Sixteen trials of a nanobody against a DUF1700 domain protein

Target, a DUF1700 domain-containing protein from Streptococcus equi: MTKQDFLDKLKQQINHLPQKDYQEIIDHFTEYFDEAGPDHEQAILKELGNPEDIAKELLKALDLPEKNRRR
Starting binder, a nanobody: QVQLVESGGGLVQAGGSLRLSCTASGRTGGIFLYAWFRQAPGKEREFLATVRQRNGRTYYMDSVKGRFTISRDKGKNTVYLQMDSLKPEDTAVYYCTAIQFGPGFTMYWGQGTQVTVSS

In silico complex, binder last:
Amino acid sequence: MTKQDFLDKLKQQINHLPQKDYQEIIDHFTEYFDEAGPDHEQAILKELGNPEDIAKELLKALDLPEKNRRR
Amino acid sequence: QVQLVESGGGLVQAGGSLRLSCTASGRTGGIFLYAWFRQAPGKEREFLATVRQRNGRTYYMDSVKGRFTISRDKGKNTVYLQMDSLKPEDTAVYYCTAIQFGPGFTMYWGQGTQVTVSS
């Protein structure tokens, strides 16, 4: 799996989010890859794991306020 | 691994203020957000506020909105909770949390700091 394959799969999982959240998430992971550089791409992909699993946990993190809202 | 250490708790009279700090150390790259929770005796843990590491966006639960302010110092890996107009019902152990997306997904918790508000 390449960096672009990871990002493409992630985008598919979060494309329903408001634009600000969508862009924040993509920028977060893009910066994470860019700071490490291309020589470390495969190590980072191994550390991050499956993009669908990451997306699932991201959606939980974004829903933290709604999940904890009092009725 | 990330370690979170809270400080700044204590005893304060109703109407007073406290500022909590939480410093992240270790492998902190990939932290996505910080949050504050609290747990009062005999109650479930309560989410209070969150701040996004990258852009500083904040969200507050209604119970603390207008009285509490979350912020972070990106360069120091530190998150703060400024608590103003404190009430006895704010008495709780306050926990700092961080969510990291770098080495997979991990949610970290501090050991907590006690805040006691006397009437």

Residues are numbered sequentially along each chain. The target site is mostly helical and has two characters. One part is acidic, with D21, E24, D27, E31, E47 and E57. The other is greasy, with I54, L58, A61, L62, L64 and P65, and H28, F29 and Y32 add aromatic surface. K67 brings positive charge near one edge.

In the starting binder, R52 and R57 of CDR2 form salt bridges with target D21 and E24, and R54 forms one with E31. F32 of CDR1 and F101 of CDR3 cover nonpolar surface, while framework F47 rests on L64 and P65. Every structure and every outcome here is computed, not measured: predicted complexes and the scores of their interfaces stand in for experiment. Each trial changes the current lead, which at first is the starting binder.

Trial 1 combines R27Y and G102W. The pair yields a binder that, compared to the current lead, is predicted to grip the target far less firmly. In the lead, R27 of CDR1 forms a salt bridge with target E47, and G102 of CDR3 lies lightly against Y32, E47 and L48. The edited binder has no dependable predicted position, so its new contacts cannot be read. Tyrosine has no positive charge to offer E47, which may contribute. The lead is unchanged.

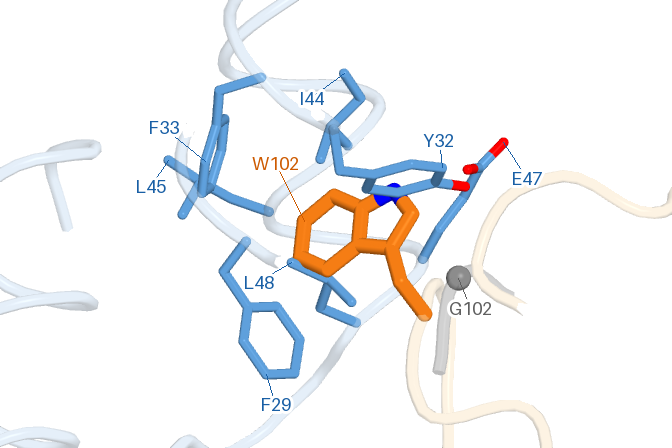
G102W, with the old side chain in gray, the new one in orange and target residues, including Y32, E47 and L48, in blue; the variant is laid onto the earlier pose. Each close-up shows one of several predicted models, with close polar atoms joined by dashes; the text follows the consensus of the predictions, so the two can differ.

Trial 2 combines G30Y and Y59V. Now, when it comes to this pair, predicted binding to the target gets worse. G30 of CDR1 gives a backbone hydrogen bond to target H28; Y30 instead bonds with Y32 and E47 and lies on Y32 and L48. In CDR2, V59 still touches P65 but loses the hydrogen bond Y59 made to R69, as valine has no polar group in its side chain. That loss may matter, though the new contacts of Y30 make the result hard to explain. The lead stays.

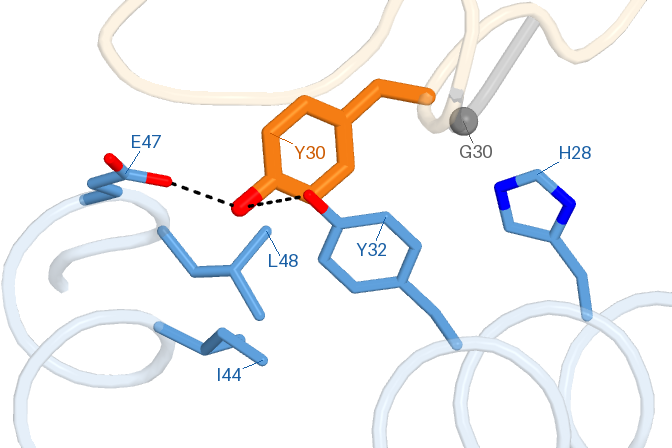
G30Y beside target residues H28, Y32, E47 and L48.

Trial 3 evaluates R57Y and G102W. This binder is predicted to bind far more weakly than the current lead. R57 of CDR2 bridges target D21 and E24, and G102 again sits close to Y32, E47 and L48 with little contact. The model finds no reliable placement for the edited binder. Losing a positive charge opposite two acids is a plausible cause, but G102W is present too, so the blame cannot be assigned. The starting binder remains the lead.

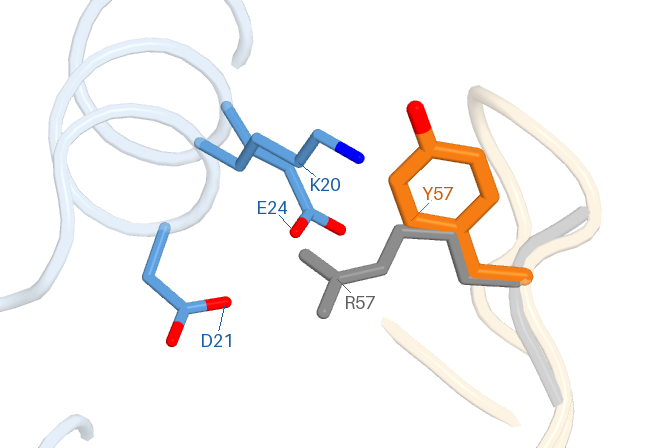
R57Y near target residues K20, D21 and E24, with the variant laid onto the earlier pose.

Trial 4 combines F105Y and M107E. The pair yields a binder that, compared to the current lead, is predicted to grip the target far more firmly. Both positions are in CDR3. Residue 105 leans on target E57 before and after, and residue 107 has no lasting contact with the target in either version. Elsewhere, L33 and F101 now reach A61. These modest shifts do not account for so large a gain. Both edits are carried forward.

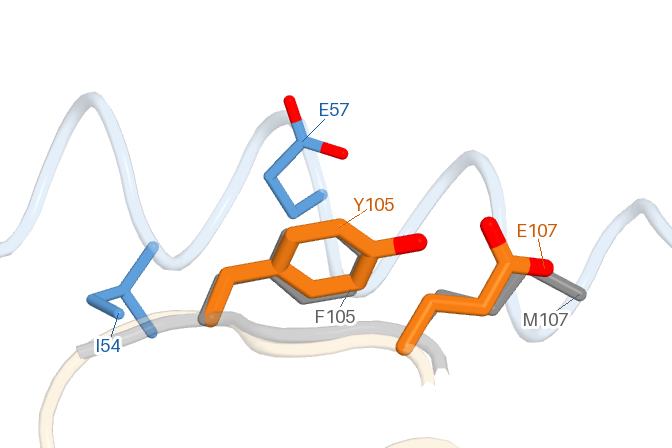
F105Y and M107E near target residues I54 and E57.

Trial 5 combines I31V and R54Y. Now, when it comes to this pair, predicted binding gets far worse. I31 of CDR1 only brushes target H28, whereas R54 of CDR2 lies against D27 and forms a salt bridge with E31. The edited binder cannot be placed with confidence. Tyrosine cannot replace arginine's charge beside these acids, which probably hurts, although the trial does not separate the two edits. The lead from trial 4 stands.

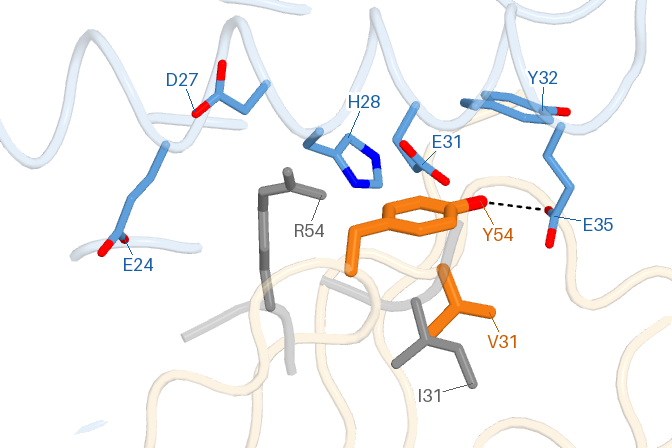
R54Y and I31V near target residues D27, H28 and E31.

Trial 6 evaluates L33W and Y59F. This binder is predicted to bind far more weakly than the current lead. L33 of CDR1 nestles against target A61, and Y59 of CDR2 against P65. With both edits, the predicted pose is too uncertain to interpret. Tryptophan is much bulkier than leucine and may not fit where L33 sits, but Y59F could also contribute. Neither edit is kept.

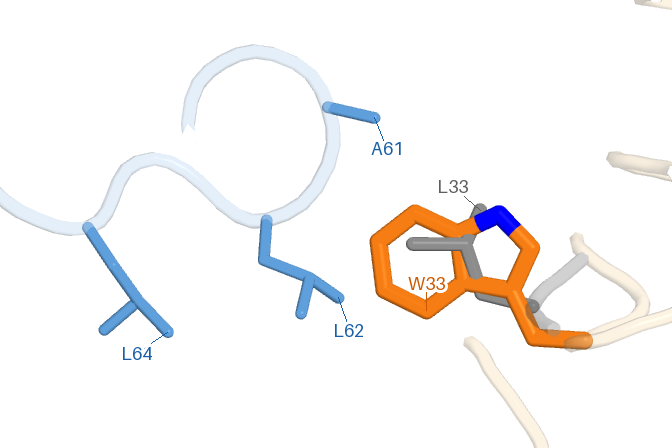
L33W near target residues A61, L62 and L64.

Trial 7 combines N55Y and F101L. The pair yields a binder that, compared to the current lead, is predicted to grip the target less firmly. In CDR2, N55 hydrogen-bonds with target E24; Y55 rests on E24 and bonds with D27 instead. In CDR3, F101 spans F29, I54, E57, L58 and A61 and gives a backbone hydrogen bond to H28. L101 covers only H28, F29 and L58, as might be expected of a smaller side chain. Which edit costs more is unclear, and the lead is unchanged.

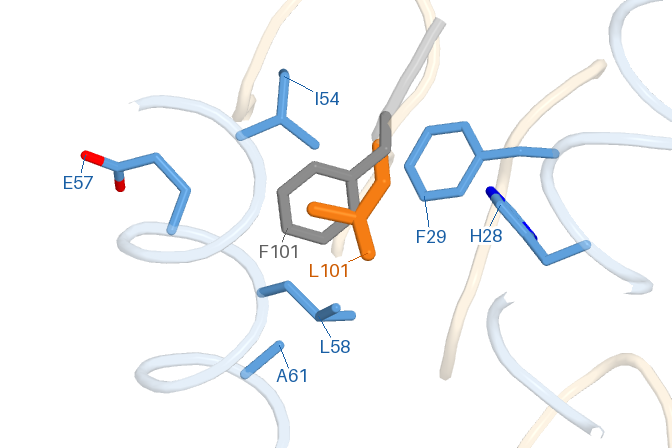
F101L near target residues H28, F29, I54, E57, L58 and A61.

Trial 8 combines F101L and G102T. Now, when it comes to this pair, predicted binding gets better. L101 has the same contacts as in trial 7, with H28, F29 and L58. The difference next door is clear: G102 scarcely met the target, while T102 hydrogen-bonds with H28 and lies against H28, F29 and Y32. Threonine brings both a hydroxyl and a methyl group, so it may more than repay what L101 gives up. Both edits join the lead.

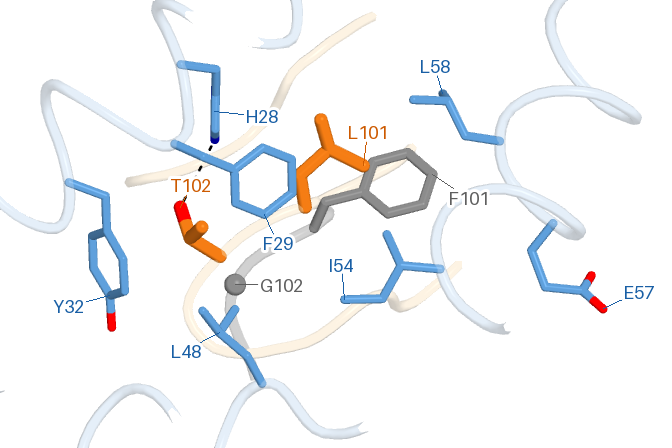
F101L and G102T near target residues H28, F29, Y32 and L58.

Trial 9 evaluates L101Y and P103M. This binder is predicted to bind far more weakly than the current lead. Both edits are in CDR3, where L101 covers target H28, F29 and L58 and P103 sits against E47. No trustworthy pose emerges for the edited binder. Methionine is more flexible than proline and may loosen the loop, but the larger, polar Y101 is an equally possible cause. The lead from trial 8 remains.

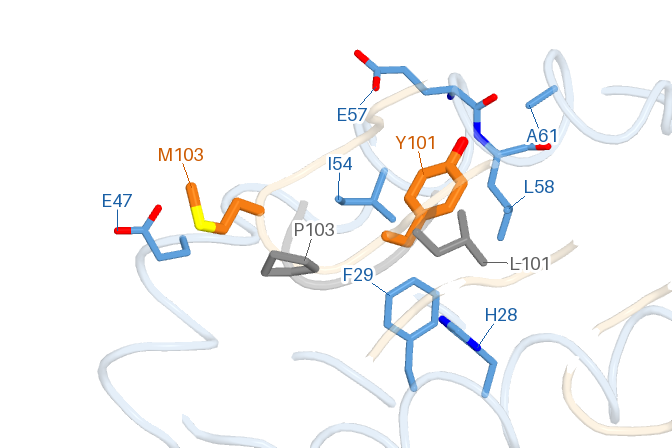
L101Y and P103M near target residues H28, F29, E47 and L58.

Trial 10 combines Y59F and T102W. The pair yields a binder that, compared to the current lead, is predicted to grip the target far less firmly. F59 keeps its contact with target P65 and adds R69. W102 still bonds with H28 and touches H28, F29 and Y32. Yet F37 loses L64, and Y105 loses I54 and L58. Tryptophan's bulk may disturb its surroundings even where its own contacts survive, though this explanation is tentative. The lead does not change.

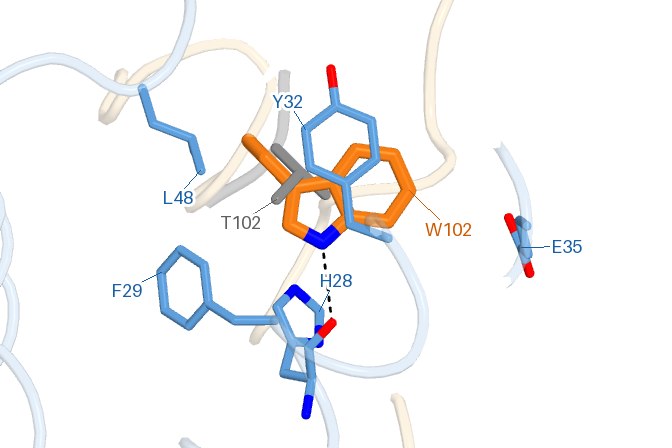
T102W near target residues H28, F29 and Y32.

Trial 11 combines Y34M and Y105V. Now, when it comes to this pair, predicted binding gets better. Y34 of CDR1 has no lasting contact with the target, and neither does M34. In CDR3, V105 keeps E57 and L58 but gives up I54 and the hydrogen bond from the Y105 side chain to the backbone of E57. Meanwhile F32 regains H28 and L62. With contacts both won and lost, the improvement has no clear explanation. Both edits are carried forward.

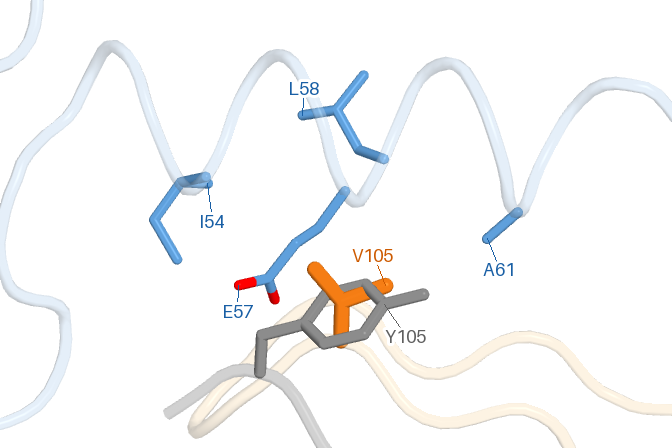
Y105V near target residues I54, E57, L58 and A61.

Trial 12 evaluates F32N and R57E. This binder is predicted to bind far more weakly than the current lead. F32 of CDR1 covers target E24, I25, H28 and L62, while R57 pairs with D21 and E24 and lies along K20. The edited complex has no settled predicted arrangement. Glutamate would put negative charge opposite acids, a likely source of repulsion, though polar N32 in a greasy contact may also harm. The lead stays.

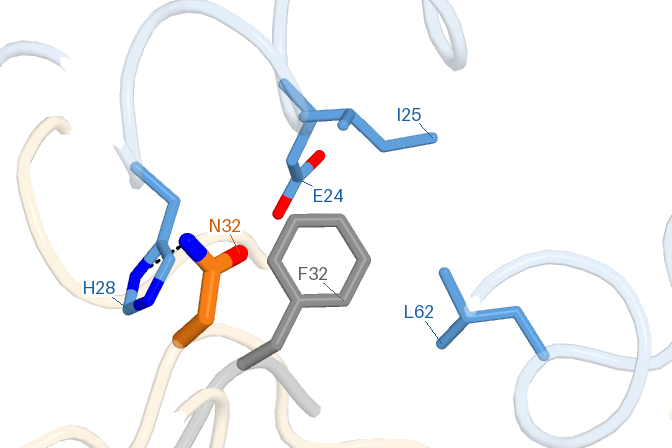
F32N near target residues E24, I25, H28 and L62.

Trial 13 combines F32L and N55F. The pair yields a binder that, compared to the current lead, is predicted to grip the target far less firmly. F32 has the contacts described in trial 12, and N55 both bonds with and rests on target E24. Afterward, the pose cannot be trusted. Phenylalanine at 55 cannot make a side-chain hydrogen bond to E24, which may weaken that spot; the loss of the aromatic ring at 32 is another candidate. Neither edit is kept.

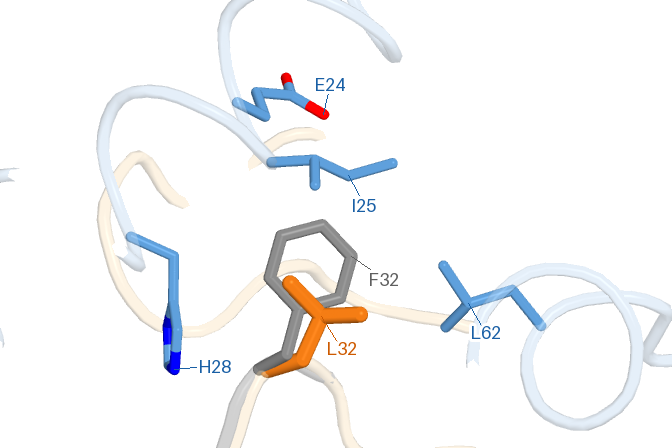
F32L near target residues E24, I25, H28 and L62, with the variant laid onto the earlier pose.

Trial 14 combines G30L and L101Y. Now, when it comes to this pair, predicted binding gets far worse. G30 gives its backbone hydrogen bond to target H28, and L101 rests on H28 and F29. The model offers no firm position for the edited binder. Both replacements are larger than the residues they displace, so crowding around H28 is possible, with no way to divide the effect. The lead is still the one from trial 11.

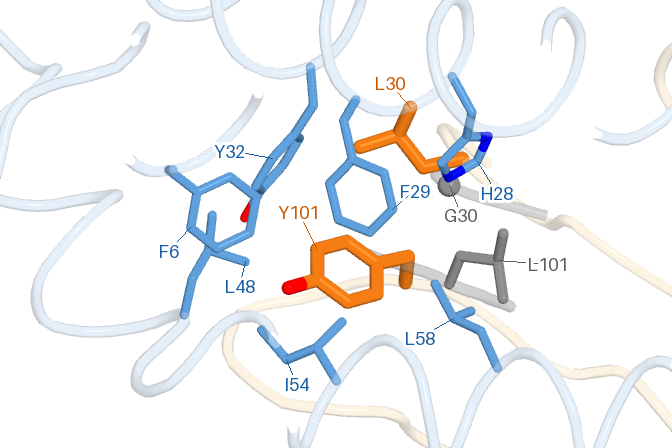
L101Y and G30L near target residues H28, F29 and L58.

Trial 15 evaluates I99L and T102S. This binder is predicted to bind far more weakly than the current lead. In CDR3, L99 shifts from target L62 to A61. S102 keeps the hydrogen bond with H28 and the contact with Y32, but no longer covers H28 and F29. Serine lacks threonine's methyl group, which may explain that lost coverage. L33 also loses L62 and L64. The lead is unchanged.

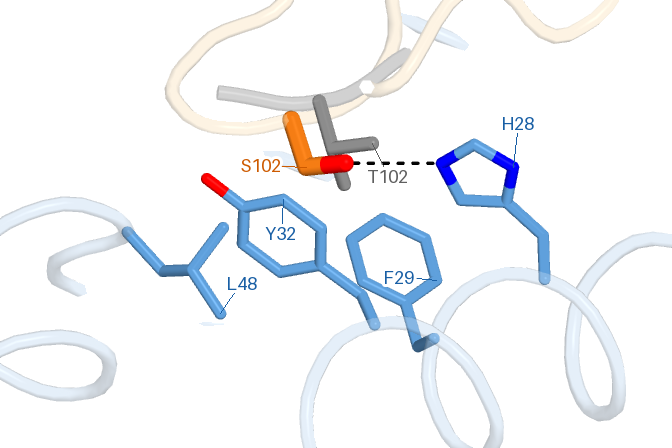
T102S near target residues H28, F29 and Y32.

Trial 16 combines R57Y and P103M. The pair yields a binder that, compared to the current lead, is predicted to grip the target far less firmly. R57 bridges D21 and E24, and P103 sits against E47. As before with each of these edits, the model cannot place the binder reliably. The loss of R57's charge is again a reasonable suspect, but P103M is not cleared. The lead from trial 11 stands.

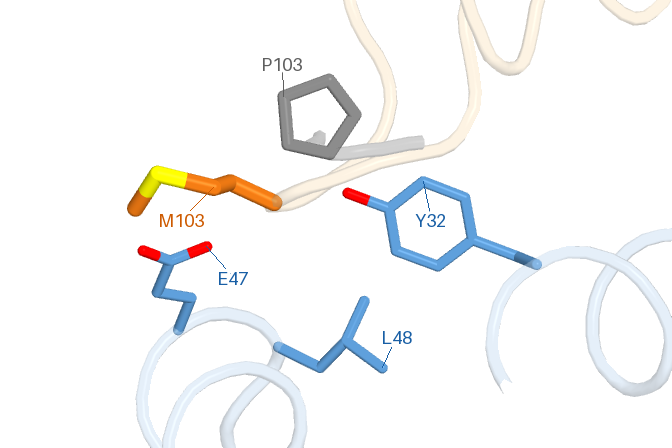
P103M near target residues Y32, E47 and L48.

The overall best is therefore the binder from trial 11, predicted to bind far better than the start. It differs by Y34M, F101L, G102T, F105V and M107E.

Final binder: QVQLVESGGGLVQAGGSLRLSCTASGRTGGIFLMAWFRQAPGKEREFLATVRQRNGRTYYMDSVKGRFTISRDKGKNTVYLQMDSLKPEDTAVYYCTAIQLTPGVTEYWGQGTQVTVSS

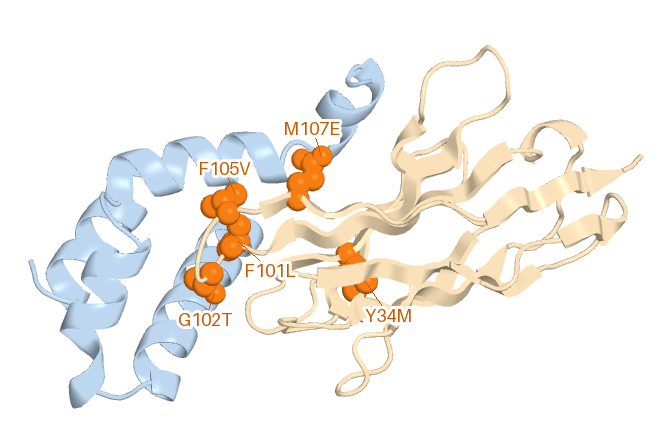
The whole final complex, with the target in pale blue, the binder in pale orange and the side chains that differ from the start as orange spheres.

What does this target want from a binder? Its acidic helix face calls for positive charge. R52, R54 and R57 meet D21, E24, D27 and E31, and the predictions favor keeping them: tyrosine at 54 or 57, and glutamate at 57, appear only in losing pairs. R52 was never tested. N55 suits E24 better than tyrosine or phenylalanine, as far as paired edits can show.

The greasy surface wants nonpolar side chains of the right shape. F32 covers I25, H28 and L62, and neither asparagine nor leucine replaces it successfully. L33 meets L62 and L64, where tryptophan fared badly alongside Y59F. Framework F37 and F47 also rest on L64, but were not tested.

Around H28, the predictions favor compact residues: G30, L101 and especially T102, which combines a hydrogen bond with nonpolar contact. Tryptophan at 102 lost in every pairing, and serine lost beside I99L. Tyrosine at 101 lost twice, as did methionine in place of P103. F101L itself appeared in both a losing and a winning pair, so its own value is uncertain.

Position 105 is more forgiving, since tyrosine and then valine both arrived with gains. E107 forms a salt bridge with K67 in the final model, a sensible match of charges, though no contact was seen when it first appeared. Because every trial changed two residues, these are leanings to test one at a time, not settled rules.